Researcher: The target is oligoribonuclease: MSADLPNLIWVDCEMTGLDIQSDALVEIAVLVTDAQLNVLGEGIDLVIKCDPAKLNNMQQVVIDMHTNSGLINEIPNGTTLEKADQAIINYLKKYAPAEGKSPLAGNSVYVDRAFIARDLPLLNKYLHYRTIDVSTIKELARRWHPKTYFAAPAKDGNHRALGDIRDSIAELDYYRSAIFIP

The starting nanobody, numbered sequentially, is: QVQLQESGGGLVQAGGSLRLSCTVSGRISKNGYLGWFRQAAGKGREFVAAMTVSGDKTYHTDSVKGRFTISKDSAKNTMYLQMNSLKPEDTAVYYCAHIYNLLRVDIDILDYNWGQGTQVTVSS

In silico complex, binder last:
Amino acid sequence: MSADLPNLIWVDCEMTGLDIQSDALVEIAVLVTDAQLNVLGEGIDLVIKCDPAKLNNMQQVVIDMHTNSGLINEIPNGTTLEKADQAIINYLKKYAPAEGKSPLAGNSVYVDRAFIARDLPLLNKYLHYRTIDVSTIKELARRWHPKTYFAAPAKDGNHRALGDIRDSIAELDYYRSAIFIP
Amino acid sequence: QVQLQESGGGLVQAGGSLRLSCTVSGRISKNGYLGWFRQAAGKGREFVAAMTVSGDKTYHTDSVKGRFTISKDSAKNTMYLQMNSLKPEDTAVYYCAHIYNLLRVDIDILDYNWGQGTQVTVSS
């Protein structure tokens, strides 16, 4: 039964800010794992260009973050939302071919889902409605297994989407081994 | 794992000053931040100030801008919060933290490594 579970579609997004009304999606990465968190393929990482006015209106902390990661220099040459959406679907057909069946996985992933629903309709339709949100596991670990929560390994925090996905997978794997019964 | 220890809290009269210290041991992400939060009785933790791990950029919430200054001494692995012109509203437990994403500071609060906190009480 567990061997028949759909693969997990991990995402992480970078944005000009967190306001769904005014901010733009500027990077998205997607990586597929099986139900046991084994990574399938190398993933896809797409920089998305946006209206220059949105780059100019970013808060200074956001400018600094994207400058440090190198993302700010890549955005002007990024792809379009429509091309990114299709490229992601082409990648997913290879590694998560059961359309509509794979949960969305990530950290605080409801934020990412909101931008996906606004900007990437093909990806949004391809995802199952369920999520695997590592932040939920952390919330419960903080409350019920605080020693485990405080012992979690440090993250790289490099603010590039594919690297952040790998951090999230490693983090979930840590909690699986530390607090879930096999 | 990173360990954080706050010190320097206490009782001070309104208008006075305190300097909080946070000693840091263990590995810290070079792309992250060190920062201060505070929690008044009956309230949630709120962001106060942060700096890049490198120390070259600082950020402050509006209510403390101009009054609080964050700094560090890399040789001592110590971060400071200089609090001037203290008001009774600044009364809280102050925590230092290792922060991964300052844009998502209120969302990602569970991603942070926390110290134990130090009480600051500002009397009127």

Modeller: Structures and outcomes here are computed rather than measured, with each change judged by a predicted interface score.

Researcher: What do G55S in the binder's CDR2 and N113F in CDR3 do?

Modeller: Predicted affinity decreases, so the parent sequence stays. Neither original residue holds a steady target contact, and the variant cannot be placed reliably, leaving the loss unexplained.

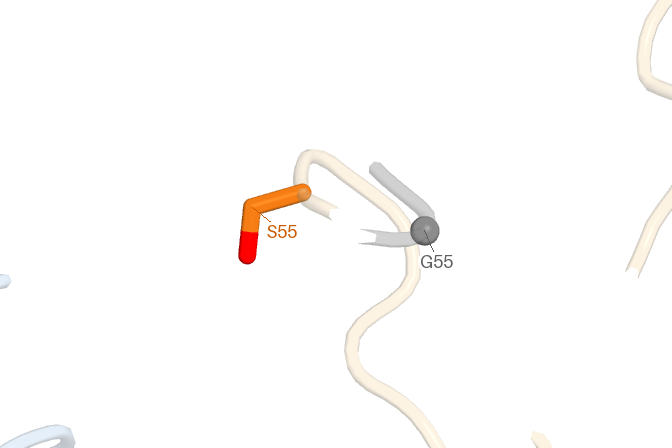
G55S on the parent's pose, with no target residue nearby; close-ups show old side chains gray, new ones orange and target residues blue. Each close-up shows one of several predicted models, with close polar atoms joined by dashes; the discussion ignores those that don't recur across predictions.

Researcher: And K57F in CDR2, together with N113F?

Modeller: That variant is far inferior by the score. Phenylalanine cannot keep K57's salt bridge to target D64, but with two replacements and no dependable pose, the cause is uncertain.

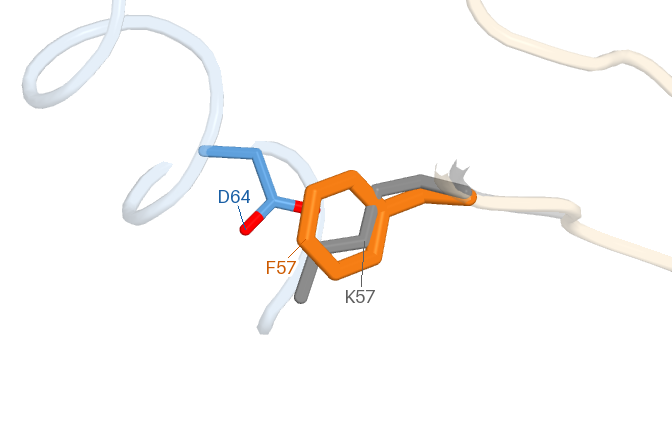
K57F beside target D64.

Researcher: What about Y100F, I107L and Y112N, all in CDR3?

Modeller: They are predicted to be neutral together, and the parent stays. F100 keeps its backbone hydrogen bond to target H159, L107 reaches target L18 as well as V111, and N112 gives up a faint contact. Losses at binder L103 and R104 may offset any gain.

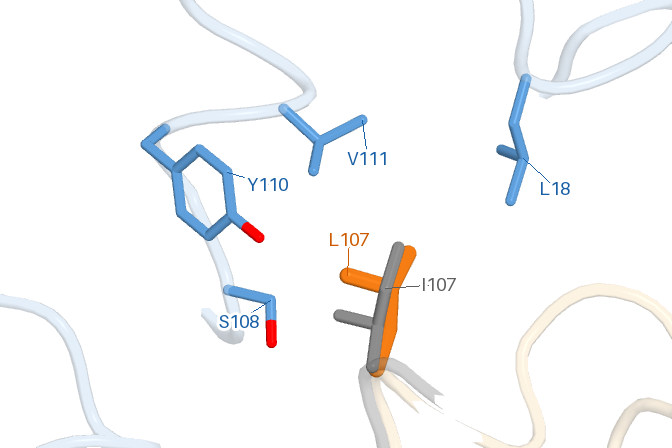
I107L near target L18, S108, Y110 and V111.

Researcher: Suppose N31G in CDR1 accompanies K57S and Y112N?

Modeller: Predicted affinity increases, and this becomes the parent sequence. N31 only grazes the target's loop at 156–159, whereas G31 hydrogen-bonds through its backbone to D156 and H159. Glycine's flexibility may permit a closer fit. The salt bridge from position 57 disappears and N112 has no steady contact, though individual contributions cannot be separated.

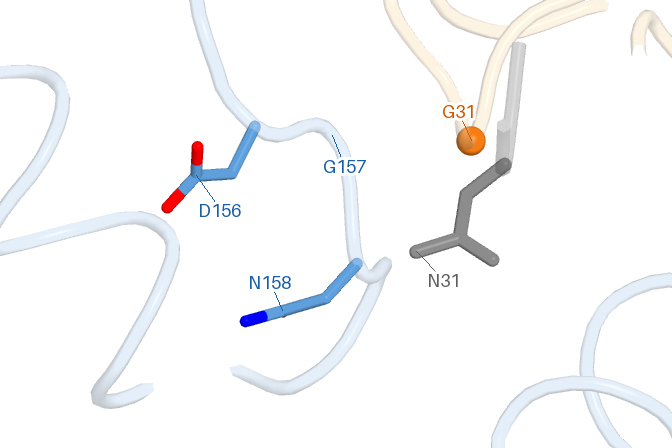
N31G beside target D156, G157 and N158.

Researcher: How do Y59V in CDR2 and I107W fare?

Modeller: Predicted affinity is much lower, with no trustworthy pose. In the parent, Y59 rests against target D64, and I107 against the hydrophobic L18 and V111. Tryptophan may be too bulky there, but either replacement could be responsible.

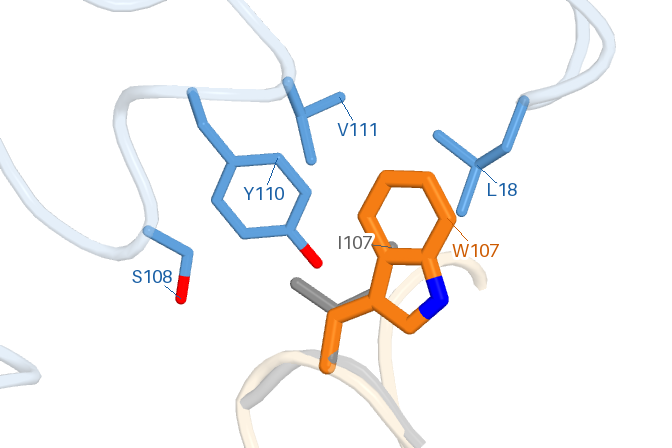
I107W near target L18, S108, Y110 and V111.

Researcher: And Y59A alone?

Modeller: It is far superior by the score and is carried forward. Alanine still touches target D64, while binder Y33 gains contact with target M65 and a hydrogen bond to N68, and framework F47 meets target V61. Removing the large ring probably lets this face settle against the target helix.

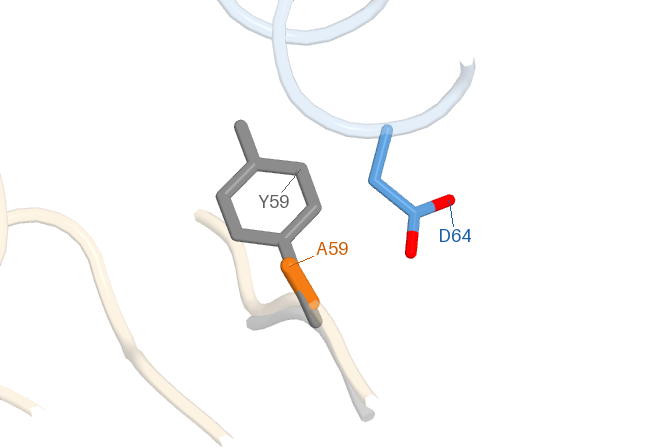
Y59A beside target D64, with the old binder laid onto the new pose.

Researcher: What happens with S57K plus the CDR3 replacements D106E and D108F?

Modeller: The combination is predicted to be deleterious. K57 adds a hydrogen bond to target N68's backbone, F108 lies against target N107 and S108, and E106 makes no lasting contact. However, binder Y33 and N101 both leave target M65, and R104 changes partners. Those rearrangements may outweigh the additions.

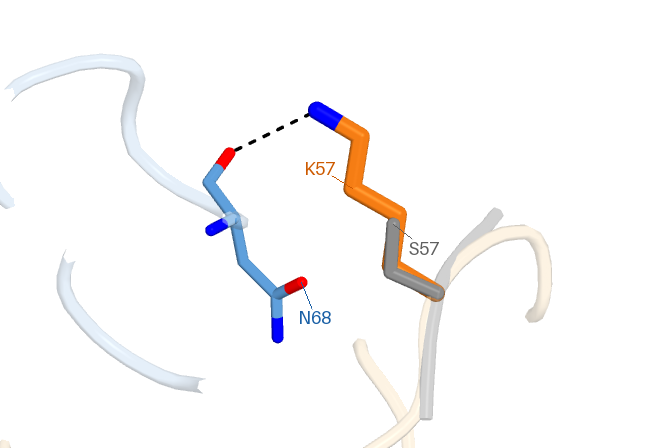
S57K beside target N68.

Researcher: What does Y33G in CDR1 do?

Modeller: Predicted affinity decreases. Tyrosine offers a ring to target M65 and a hydrogen bond to N68, and glycine supplies neither. The pose shifts and binder F47 loses target V61, suggesting that Y33 helps position the nanobody.

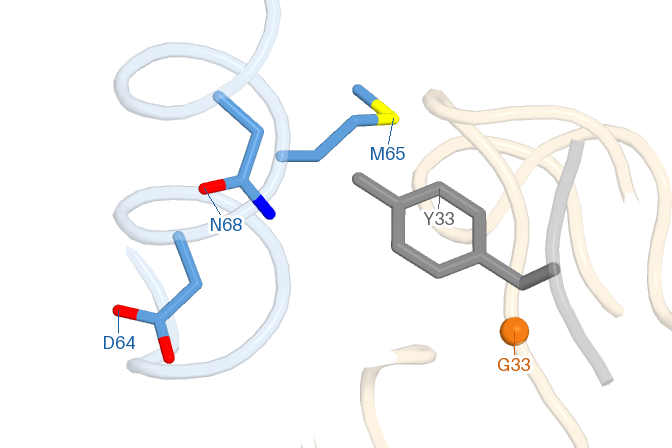
Y33G near target D64, M65 and N68.

Researcher: How about G55S with S57F?

Modeller: This variant is superior by the score and becomes the parent. Where S57 touches only target N68, the phenyl ring spreads across D64, T67 and N68. S55 has no steady partner, so broader coverage of the helix is a plausible but unisolated explanation. F57's earlier poor result comes with different companions, including Y59 and F113.

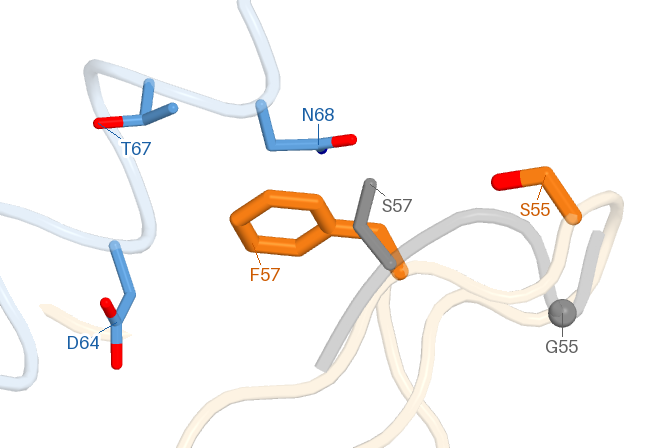
S57F and G55S, with target D64, T67 and N68.

Researcher: What if G31N restores the original asparagine?

Modeller: Predicted affinity falls sharply. N31 hydrogen-bonds to target D156's backbone and presses against G157 and N158, whereas this parent's glycine only brushes the loop. The extra contacts do not explain the loss; perhaps a side chain strains the local fit.

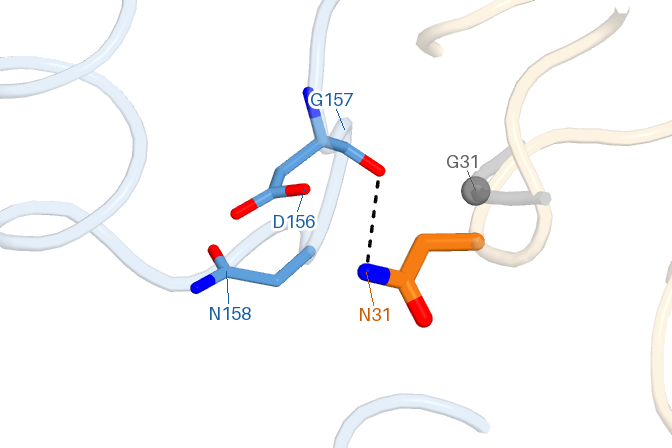
G31N beside target D156, G157 and N158.

Researcher: And I28T in CDR1 with I109G in CDR3?

Modeller: Predicted affinity is essentially unchanged, so neither is kept. Both isoleucines lack steady target contacts, as does G109, and T28 just skims target A154. Binder G31 and G32 gain backbone hydrogen bonds to target D156 and G157, without a net benefit.

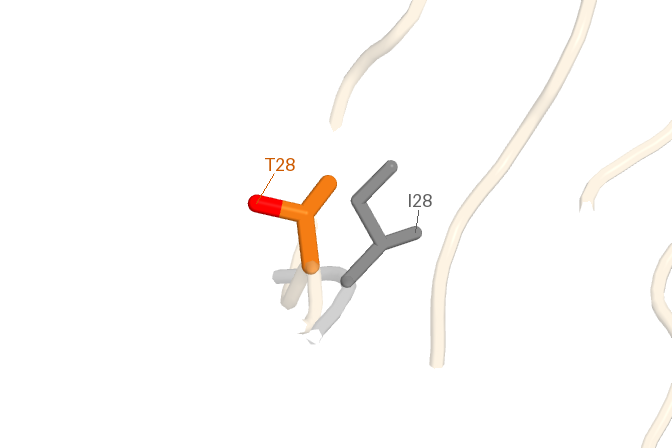
I28T, with no target residue close enough to draw.

Researcher: What about T52S in CDR2?

Modeller: It is inferior by the score. Either residue only grazes target N68, but despite gains elsewhere, binder S29 loses its hydrogen bonds to the backbone of target K155 and D156. Threonine's methyl group may help indirectly by holding the binder's shape.

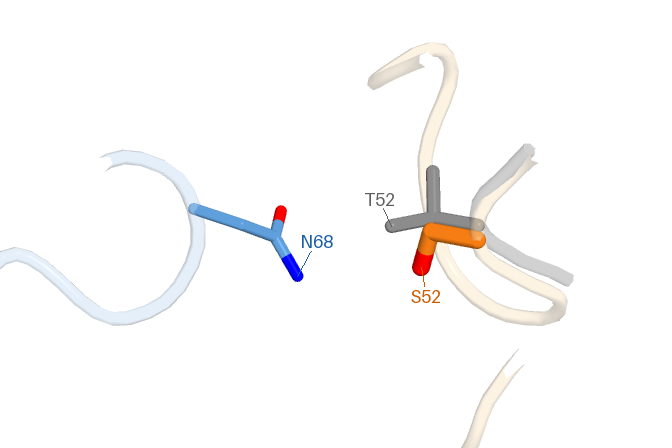
T52S beside target N68.

Researcher: How does G31N behave alongside N113F?

Modeller: Predicted affinity is lower than the parent's. N31 again lies against target D156, G157 and N158, and F113 gains contact with target F150. Binder Y100 trades its hydrogen bond to target K155 for bonds to D164 and D167. The drop is milder than with G31N alone, for no clear reason.

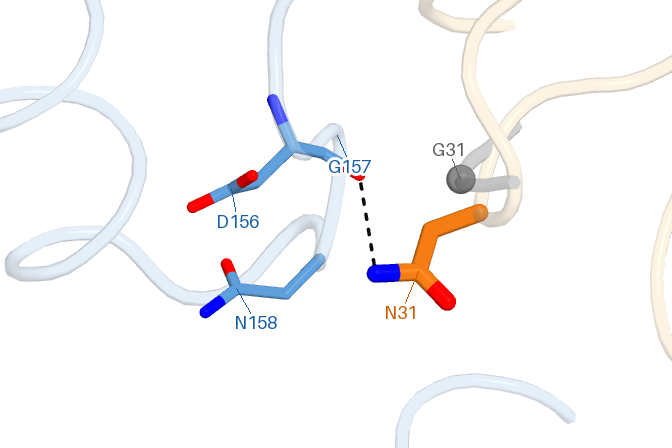
G31N near target D156, G157 and N158.

Researcher: What comes of Y100F with L103W in CDR3?

Modeller: They are predicted to be strongly deleterious. F100 loses tyrosine's hydrogen bonds to target K155 and H159. W103 adds target M15 and V62 to leucine's partners G17, L18 and M65, while binder R104 loses its bond to target N107. Since Y100F also appears in a neutral variant, I suspect crowding by tryptophan, though it is not isolated.

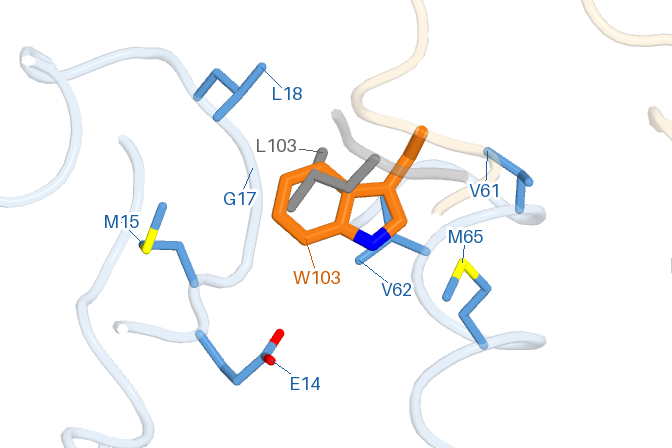
L103W among target residues including M15, G17, L18, V62 and M65.

Researcher: And N113F by itself?

Modeller: Predicted affinity decreases. Asparagine has no steady target contact, and the ring makes only glancing contact with target Y149 and F150. Binder Y100 again loses its bond to target K155, so the added bulk may disturb CDR3 for little return.

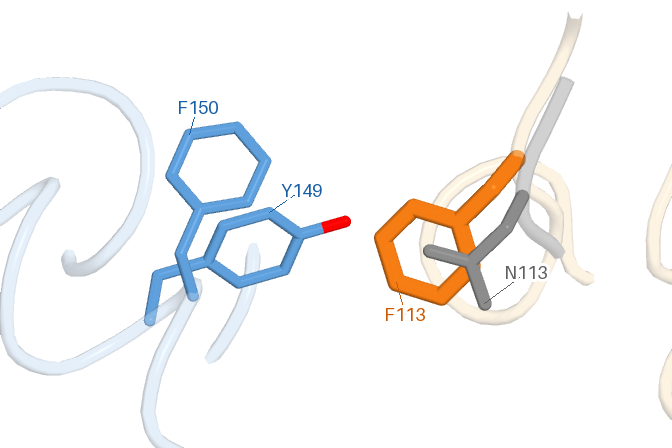
N113F near target Y149 and F150.

Researcher: What does A59N do?

Modeller: The variant is far inferior by the score. Alanine sits against target D64, while asparagine hardly reaches it. A larger polar group probably fits poorly where the two surfaces come close.

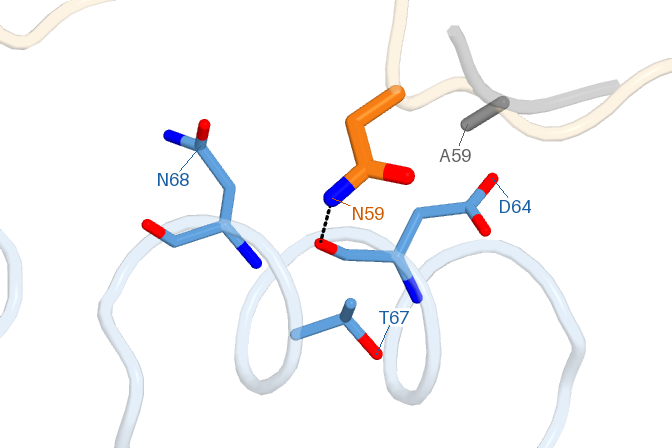
A59N near target D64, T67 and N68, with the old binder laid onto the new pose.

Researcher: And A59G?

Modeller: Predicted affinity is lower, though the loss is smaller than with asparagine. Glycine nearly loses contact with target D64. Alanine's methyl group seems to fill this space without holding the helix away.

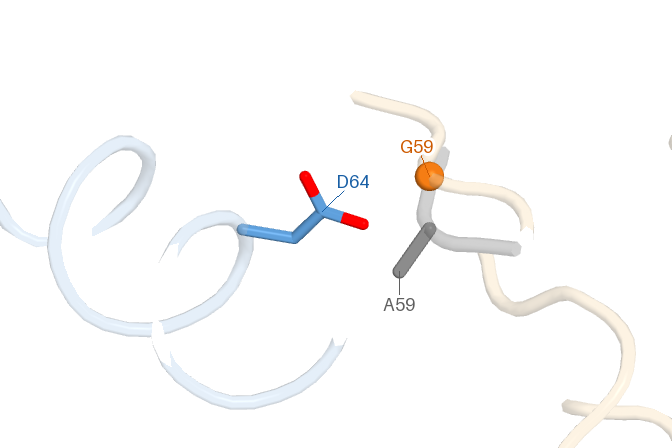
A59G beside target D64.

Researcher: What about I28T with F57Q?

Modeller: Predicted affinity increases, and both replacements are kept. Q57 gives up the ring's contacts with target D64 and T67 but hydrogen-bonds to N68's backbone. Binder T58 also bonds to N68, and binder D62 meets target Q60. T28 only skims target A154 and also appears in a neutral variant, so glutamine is the likelier contributor, without proof.

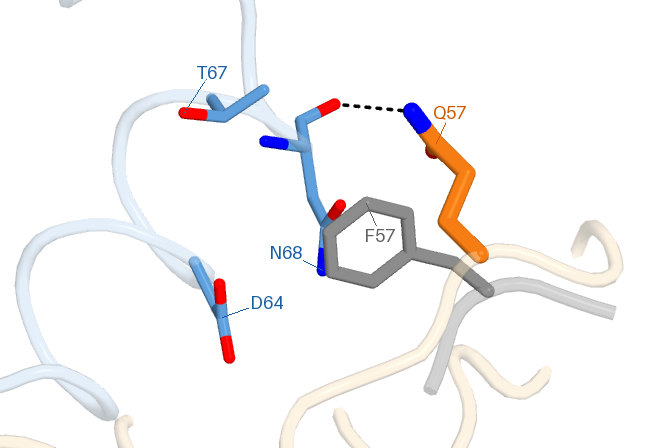
F57Q beside target D64, T67 and N68.

Researcher: Which design is best overall?

Modeller: That last variant, which is far superior to the start by the score and has a confidently predicted interface. It carries I28T, N31G, G55S, K57Q, Y59A and Y112N.

Its sequence is: QVQLQESGGGLVQAGGSLRLSCTVSGRTSKGGYLGWFRQAAGKGREFVAAMTVSSDQTAHTDSVKGRFTISKDSAKNTMYLQMNSLKPEDTAVYYCAHIYNLLRVDIDILDNNWGQGTQVTVSS

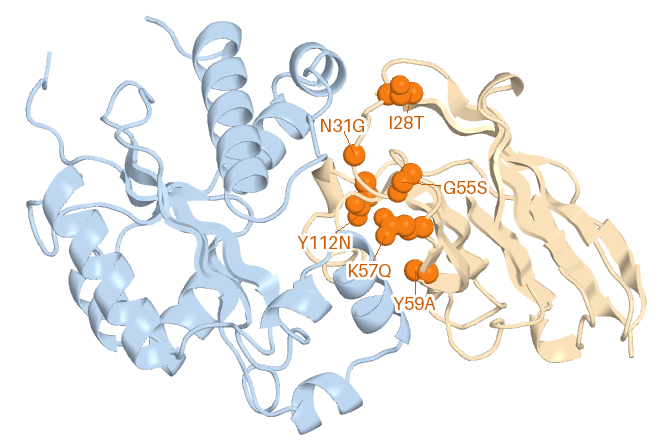
The final complex, with the target pale blue, the binder pale orange and side chains that differ from the start as orange spheres.

Researcher: What does this target want from a binder?

Modeller: The predictions favor a close fit to the target helix spanning Q60 to N68. That means alanine at binder 59 against D64, tyrosine at 33 and glutamine at 57 hydrogen-bonding to N68, and F47 against V61. At the target's K155–G157 loop, they favor glycine at binder 31, with S29, G32 and Y100 also bonding to the target backbone.

In CDR3, the best model places aliphatic L102, L103 and I107 against the target's hydrophobic V61, M65, L18 and V111. Binder L110 meets target K138, E139 and Y149, and binder D111 forms salt bridges with target K138 and K155, although L102, L110 and D111 are never varied.

The predictions disfavor asparagine at binder 31, glycine at 33, serine at 52, tyrosine, asparagine or glycine at 59, and phenylalanine at 113. Tryptophan at 103 or 107 is suspect, though seen only in combinations. Additional contacts alone are a poor guide to predicted affinity here, where two well-supported preferences are for small residues.